How do you grip a surface where acids, bases and hydrophobic side chains sit side by side? That is the problem posed by this mostly helical site on the TFIIS N-terminal domain of human Elongin-A. A binder has to cover the greasy parts without stranding the charges beside them.

The target sequence: ESALQVVEKLQARLAANPDPKKLLKYLKKLSTLPITVDILAETGVGKTVNSLRKHEHVGSFARDLVAQWKKLVPVE

The starting antibody Fv: VH: EVQLVESGAEVKKPGSSVKVSCKASGYGFTRGPMHWVRQAPGQGLEWMGGIGLRSRIPYYAQKFQGRVTITADESTSTAYMELSSLRSEDTAVYYCARRLTIFQGASYVWGQGTTVTVSS VL: QSALTQPASVSGSLGQSVTISCTGTSSEVGFDNDVSWYQQHPGKAPNLMIYENKRASGVSNRFSGSKSGNTASLTISGLQAEDEADYYCSSDPWGLYIVFGGGTKLTVL

Predicted structure:
């Protein structure tokens, strides 16, 4: 199963907005994947995770992950 | 600069199908999914579905499930939308749209629109 | 399928300001999700006015966007006759699909 396919599955699970324990589980799994600019652009997962930036329980993790991913993107 | 060019206008009979293409060119850093939106005369904008160009995994609005097929060819940066079992109500301008940003926003570049007319 | 809620019509006099609302769920508008605004004159394609609370290129500073809670707003100040058009909001929740409002007809009195 390719990294792209795994990311798409996790993205769908996050967008279902499950309980905080599952949200954190999926965000941690995402943080271990070999994320590339193409994956971020193709899937929309950057927007998915960024949509959680103000979440009461996972917001800090989501913000940190987005910050890491922004370093991968060429000049905006 | 990103540009989206759609195929030409179509006149179709009820019961037939139409397939509209949308080719992306002049691509920048962002390669977001390709979406399809239509607007019937005098009506609002209606999202139909989308596809990742590389993954080729489509997703559809519930209203169009079963009648719409969205495909993509990564090598030509082209997406296709086919709508089957056409009715007069499907007369509309069909747009493709591509998200420009990765982390924020609903910033899209749009194709010029393809007019599809369904009449007997 | 969910749609964003807009008033069907609003009106204002020349030189005044109007605000058009766009309300959705927390995933559509809340969580600080960006909302875009389009202007459409009769017989014309929609034209992007506001994205990410920023004006699109060439758009007058009379147009501004804002958000509070689950409601986004488009404010048009110094109304001119040319502002009479249909206005649509849209949201890109979760990066998966686009949600549109039903549209608001602005009449300039």

All structures and binding outcomes here are computational predictions, and none has been measured. Numbering runs sequentially along each chain. Antibody residues are labelled heavy or light, and unlabelled residues belong to the target. Each design is built on, and compared with, the best so far, called the parent sequence.

The first substitution, heavy R54N, replaces a CDR-H2 arginine that forms a salt bridge with Asp38 and rests against Glu42. The design ranks far lower. Asparagine hydrogen-bonds to Glu42, but the salt bridge disappears and neighbouring heavy Ser55 loses Leu4 and Glu8. This acidic patch probably favors a long, positive side chain.

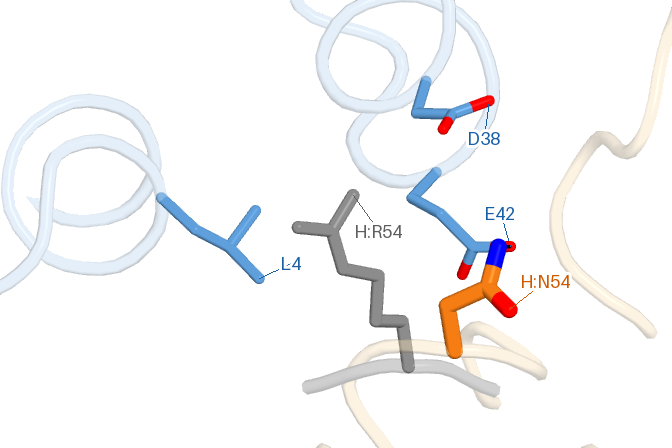
Heavy R54N near Leu4, Asp38 and Glu42, with the old side chain gray, the new one orange and target residues blue. These views use one predicted model apiece and draw its polar contacts as dashes; the description keeps to bonds found in a majority of the models.

Heavy G32P + I57T changes a CDR-H1 glycine whose backbone bonds to that of Ala41, and a CDR-H2 isoleucine lying against Glu8. The pair is predicted to be damaging. Proline only grazes Ala41, and threonine finds no lasting partner. Either proline's rigid backbone, which cannot donate a hydrogen bond, or the lost packing could be responsible.

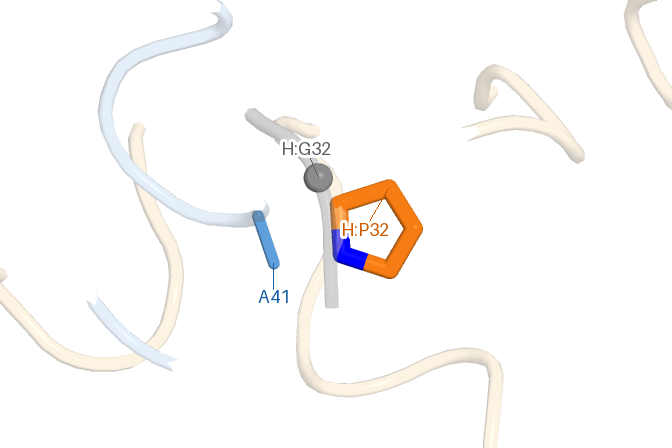
Heavy G32P beside Ala41.

In heavy R54Y + F103S, the arginine paired with Asp38 changes along with a CDR-H3 phenylalanine nestled among Gly46, Val66, Trp69, Lys70 and Val73. By the model, this design is far less likely to bind. It cannot be placed reliably on the target, perhaps because a charge pair and a hydrophobic anchor go together.

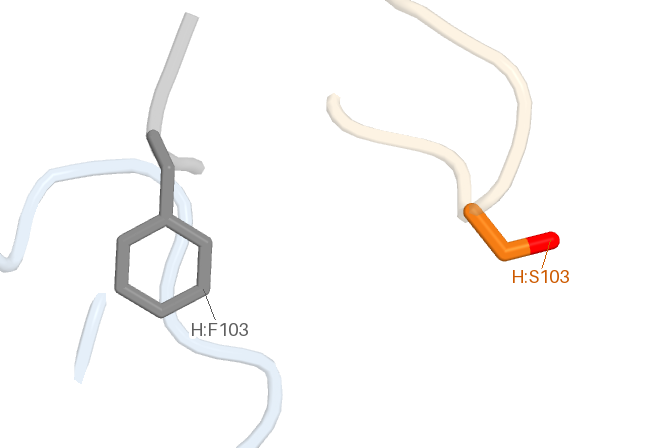
Heavy F103S, with the old binder overlaid on the new pose and no target residue near enough to draw.

Light D32Y + W94Y alters a CDR-L1 aspartate salt-bridged to Arg53 and Lys54, and a CDR-L3 tryptophan covering Ala15, Thr48, Ser51 and Leu52. It ranks lower. Light Tyr32 meets Ser51, Leu52 and His55, while light Tyr94 packs only against Ala15 and hydrogen-bonds to Gln11. The new packing may not repay the lost salt bridges.

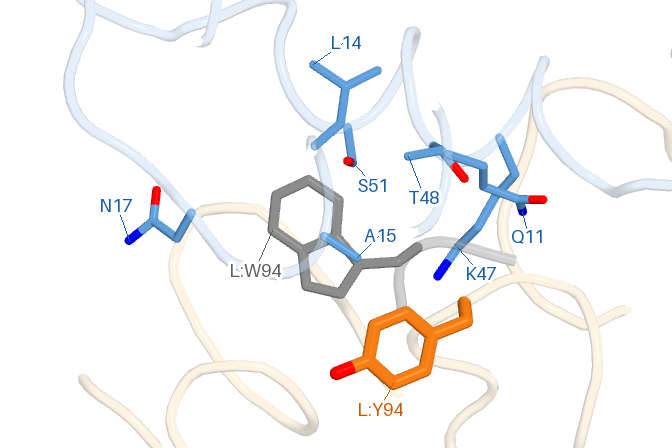
Light W94Y among Gln11, Ala15, Thr48 and Ser51.

Heavy I102L + light W94N changes the same tryptophan and a CDR-H3 isoleucine touching Leu40, Ala41 and Val73. Binding is less likely, by the model. Leucine keeps the backbone bond to Lys47 but loses Leu40, and asparagine retains just a hydrogen bond to Thr48. Thinner packing at either position could explain it.

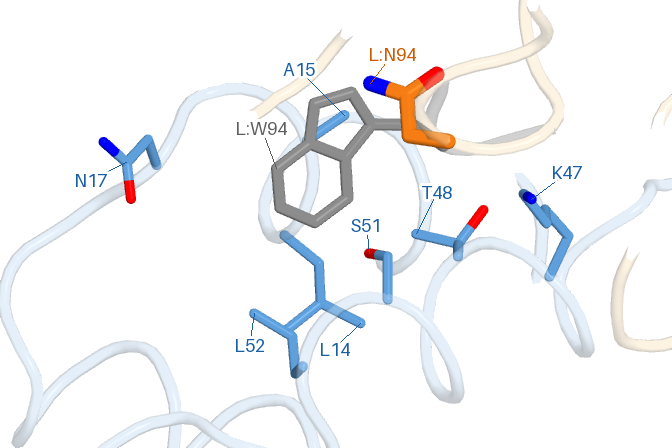
Light W94N near Ala15, Thr48, Ser51 and Leu52.

Next, heavy G52H + light N33Q replaces a CDR-H2 glycine skimming Glu42 and a CDR-L1 asparagine hydrogen-bonded to Ser51. The result ranks lower. Histidine reaches Glu8, Gln11 and Thr43, and glutamine bonds to Lys47, but heavy Arg31 loses its salt bridge to Asp38. The added bulk may unsettle neighbouring loops.

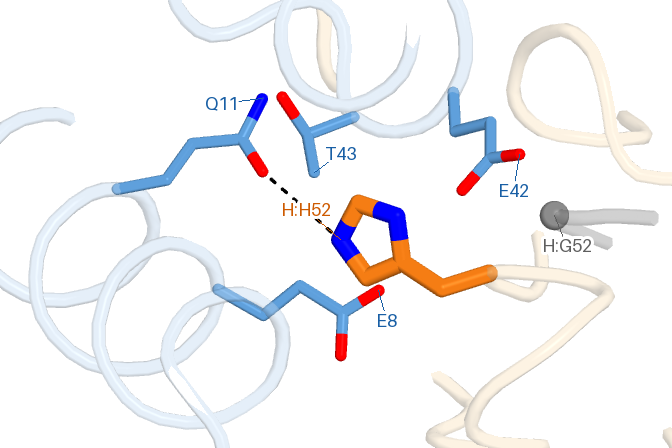
Heavy G52H with Glu8, Gln11, Glu42 and Thr43.

Light W94N now appears alone, removing the ring that spans Ala15, Thr48, Ser51 and Leu52. It is predicted to be damaging. Asparagine makes backbone hydrogen bonds with Thr48 but supplies none of the packing, and the bridge from heavy Arg31 to Asp38 also goes. The cost may be both local and indirect.

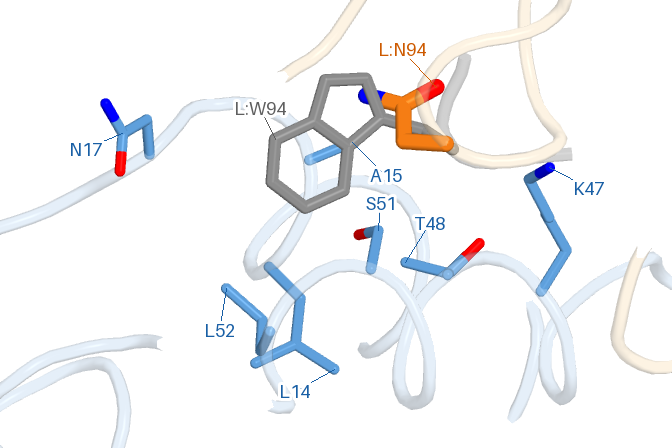
Light W94N beside Leu14, Ala15, Thr48 and Leu52.

Heavy T30M + light W94S changes that tryptophan together with a CDR-H1 threonine that has no regular partner. The combination is predicted to be tolerated, ranking about level. Methionine reaches Val73, while serine touches Ala15 and makes backbone hydrogen bonds with Gln11 and Thr48. These gains may offset the missing ring, but the parent sequence stays.

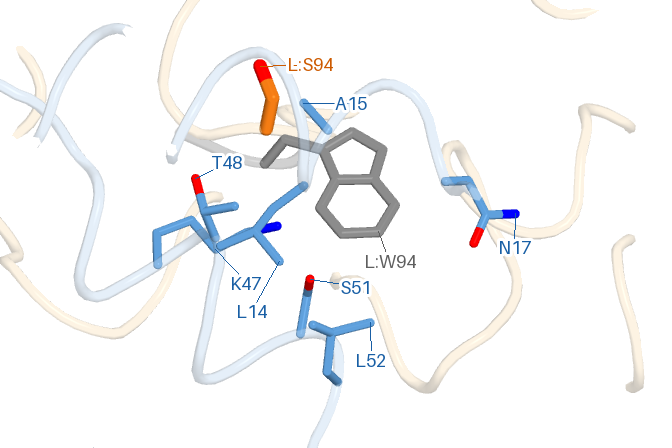
Light W94S near Ala15, Thr48, Ser51 and Leu52.

In CDR-L3, light P93T + G95N replaces a proline without lasting contacts and a glycine brushing Gln11, Thr43, Gly44, Lys47 and Thr48. This design ranks lower. Asparagine leans on Gly44 and bonds to its backbone, while threonine stays unengaged. Proline and glycine both influence loop shape, so altered geometry is a plausible cause.

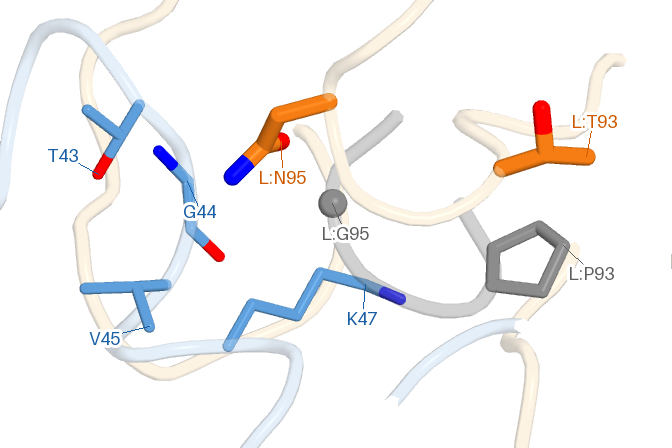
Light P93T + G95N with Thr43, Gly44, Val45 and Lys47.

Heavy P33K + I102Y exchanges a CDR-H1 proline resting on Glu42 and the isoleucine against Leu40, Ala41 and Val73. Predicted to be advantageous, it becomes the parent sequence. Tyrosine preserves that packing and the Lys47 backbone bond while adding Val37, and lysine only skirts Ala41, Glu42 and Thr43. Fuller hydrophobic coverage may help, although neither substitution is tested alone.

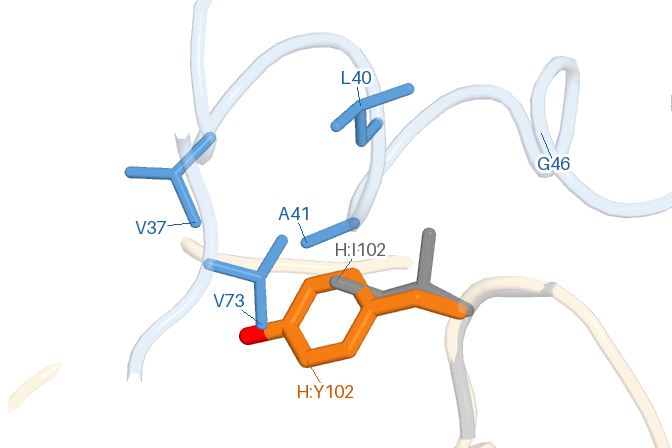
Heavy I102Y among Val37, Leu40, Ala41, Gly46 and Val73.

Heavy Q104Y changes a CDR-H3 glutamine in light contact with Lys47, Asn50 and Arg53. By the model, it is less likely to bind. Tyrosine engages Lys70, but heavy Tyr102 and heavy Phe103 lose their backbone hydrogen bonds with Lys47 and Asn50. The new contact seems to come at its neighbours' expense.

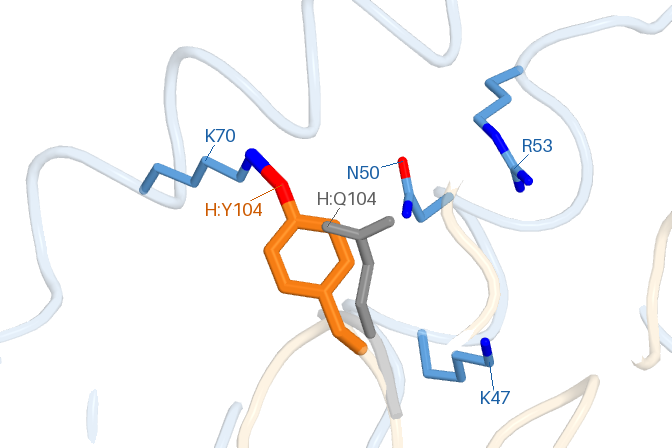
Heavy Q104Y with Lys47, Asn50, Arg53 and Lys70.

Light W94Y, by itself, swaps the ring lying over Ala15, Thr48, Ser51 and Leu52. It ranks about the same and is not kept. Tyrosine covers the same residues, so it appears an adequate substitute. That casts suspicion on light D32Y in the earlier pair, though the parent sequence has since changed.

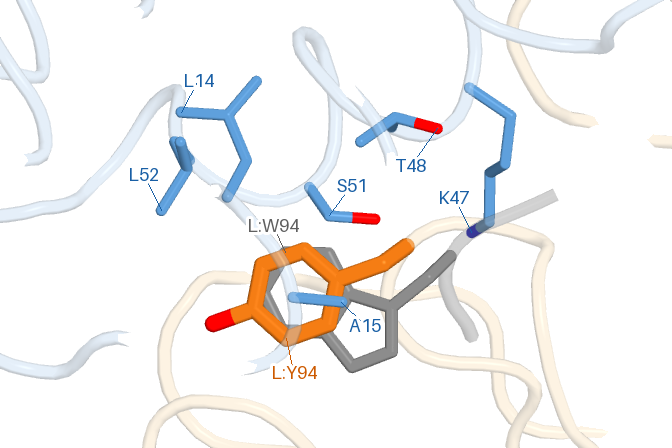
Light W94Y against Ala15, Thr48, Ser51 and Leu52.

Heavy R31N + light W94Q replaces the CDR-H1 arginine salt-bridged to Asp38 and, again, that tryptophan. The pair is predicted to be severely damaging. Asparagine scarcely reaches Asp38, and glutamine keeps only Ala15 and a hydrogen bond to Thr48. Weakening separate parts of the interface together probably compounds the cost.

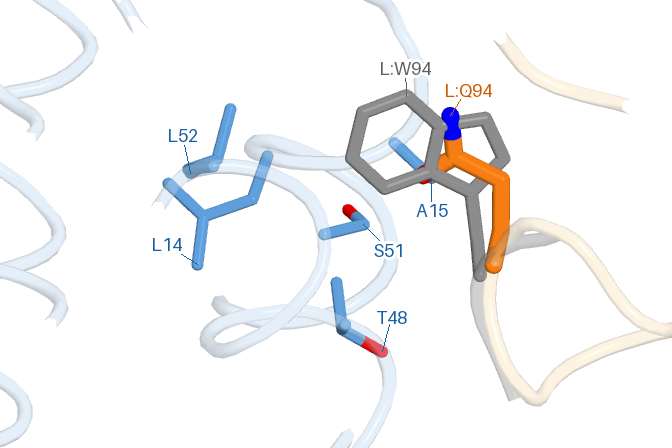
Light W94Q near Leu14, Ala15, Thr48, Ser51 and Leu52.

With heavy G105Y + light L96H, the outgoing residues are a CDR-H3 glycine grazing Lys47 and a CDR-L3 leucine against Gln11. The design ranks lower. Tyrosine finds no stable partner, histidine sits against Ala12 and Ala15, and light Trp94 loses its packing with Ser51. Either new ring might disturb its loop.

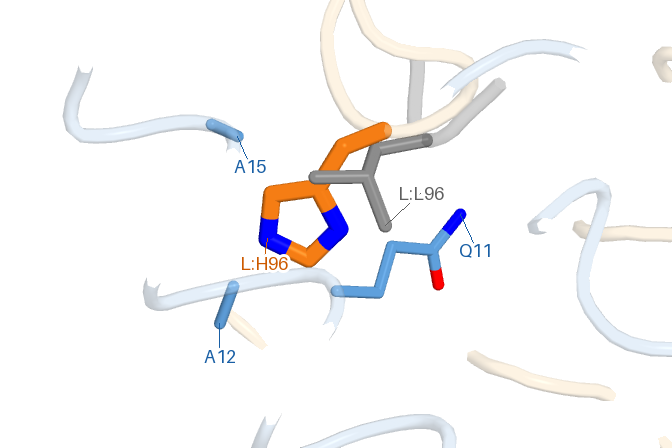
Light L96H with Gln11, Ala12 and Ala15.

Heavy R99Y replaces a CDR-H3 arginine at the fringe of Ala41, Thr43 and Gly44. Binding becomes less likely, by the model. Tyrosine makes only glancing contact with Lys47, and the contacts offer no clear explanation.

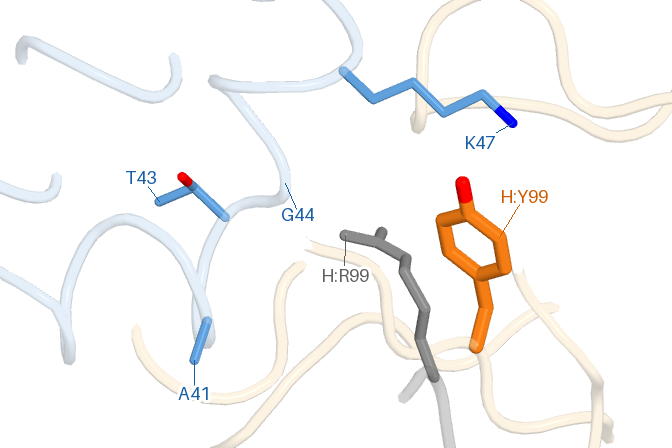
Heavy R99Y near Ala41, Thr43, Gly44 and Lys47.

Heavy K33R + R56G changes the lysine skirting Ala41, Glu42 and Thr43, plus a CDR-H2 arginine with no persistent partner. It is predicted to be damaging. Yet heavy Arg33 gains a salt bridge to Glu8 and hydrogen bonds to Gln11, Glu42 and Thr43. Those contacts do not explain the result; glycine may loosen CDR-H2 or remove useful charge.

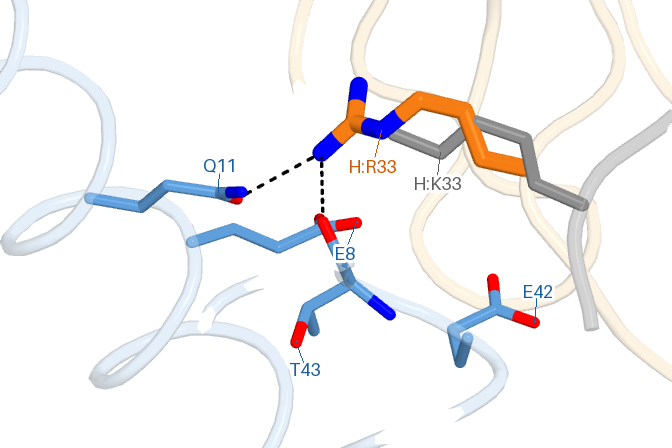
Heavy K33R with Glu8, Gln11, Glu42 and Thr43.

Heavy T30Y + F103E replaces a threonine just reaching Glu42 and the phenylalanine set among Val66, Trp69, Lys70 and Val73. The design ranks about level and is not carried forward. The antibody repositions: glutamate lies against Ala41, the new tyrosine remains marginal, and heavy Tyr102 leaves Leu40 and Val73. A new salt bridge from heavy Arg31 to Glu42 may help compensate.

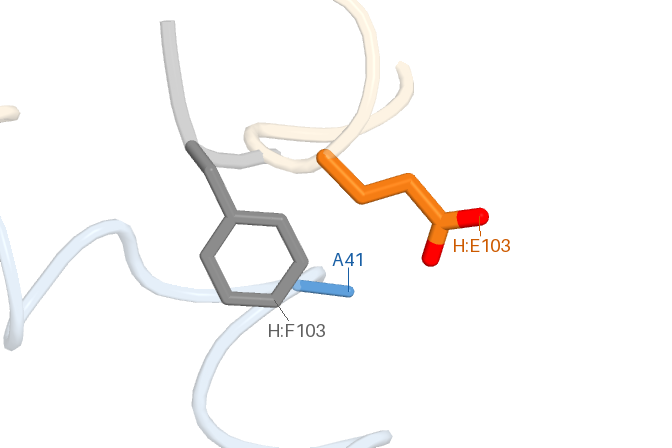
Heavy F103E near Ala41, with the old binder overlaid on the new pose.

Heavy L100P changes a CDR-H3 leucine that makes no consistent contact. It ranks slightly higher and becomes the parent sequence. Proline hardly meets Ala41, but the antibody settles differently. Heavy Arg31 pairs with Glu42, heavy Lys33 bonds to Gln11 and Thr43, and heavy Tyr102 gives up Leu40, Ala41 and its Lys47 backbone bond. Proline probably acts through loop shape.

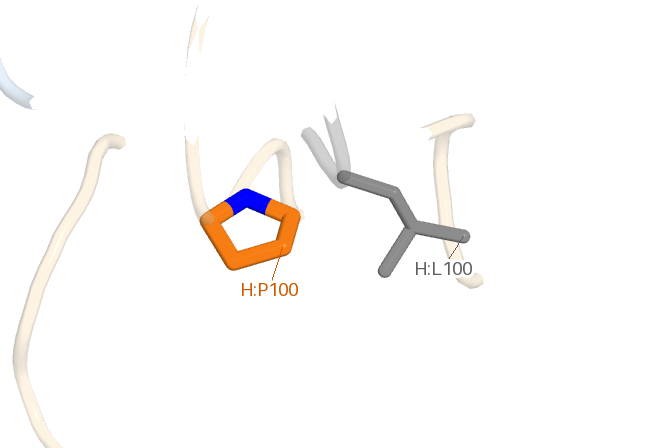
Heavy L100P, with the old binder overlaid on the new pose and no target residue near enough to draw.

Light N33D + L96I replaces an asparagine now brushing Lys47 and a leucine against Gln11 and Ala12. By the model, this design is slightly more likely to bind, and both substitutions are kept. Isoleucine adds Ala15, while aspartate has no fixed partner. Better packing or general attraction to nearby basic residues might contribute, although light Asp92 trades its Lys47 salt bridge for a backbone hydrogen bond.

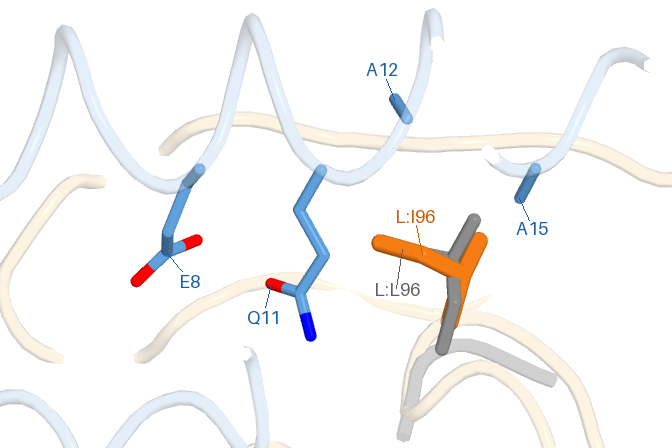
Light L96I with Glu8, Gln11, Ala12 and Ala15.

That design is the best overall, carrying heavy P33K + L100P + I102Y and light N33D + L96I. It ranks far higher than the start, and its interface is predicted with confidence.

The final sequence: VH: EVQLVESGAEVKKPGSSVKVSCKASGYGFTRGKMHWVRQAPGQGLEWMGGIGLRSRIPYYAQKFQGRVTITADESTSTAYMELSSLRSEDTAVYYCARRPTYFQGASYVWGQGTTVTVSS VL: QSALTQPASVSGSLGQSVTISCTGTSSEVGFDDDVSWYQQHPGKAPNLMIYENKRASGVSNRFSGSKSGNTASLTISGLQAEDEADYYCSSDPWGIYIVFGGGTKLTVL

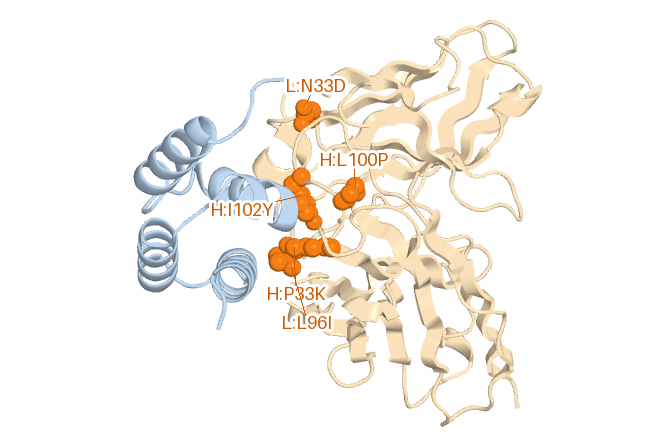
The final complex, with the target pale blue, the binder pale orange and side chains that differ from the start as orange spheres.

So what does this target want? The predictions favor positive side chains facing Asp38 and Glu42. The clearest case is heavy Arg54, which ends up salt-bridged to Glu42, with heavy Arg31 alongside. Nearby, heavy Lys33 hydrogen-bonds to Gln11 and the Thr43 backbone, and heavy Ser55 to Glu8. Around Lys47 the charges reverse, and light Asp34 supplies the salt bridge.

For packing, they favor aromatics in CDR-H3. In the final pose, with heavy Pro100 in the loop, heavy Phe103 covers Val37, Leu40, Ala41 and Val73, while heavy Tyr102 lies along Ala41 to Gly44 and Lys47. Light position 94 suits tryptophan or tyrosine over Ala15, Thr48, Ser51 and Leu52, and light position 96 suits a branched aliphatic side chain.

The predictions argue against removing the arginines at the acidic patch or at heavy position 99, and against tyrosine at heavy position 104. Loop glycines deserve caution, since every design replacing one ranks lower, though always with a second substitution. Trading an interface aromatic for a smaller polar side chain is also risky: at best it breaks even, and then only with new contacts forming elsewhere.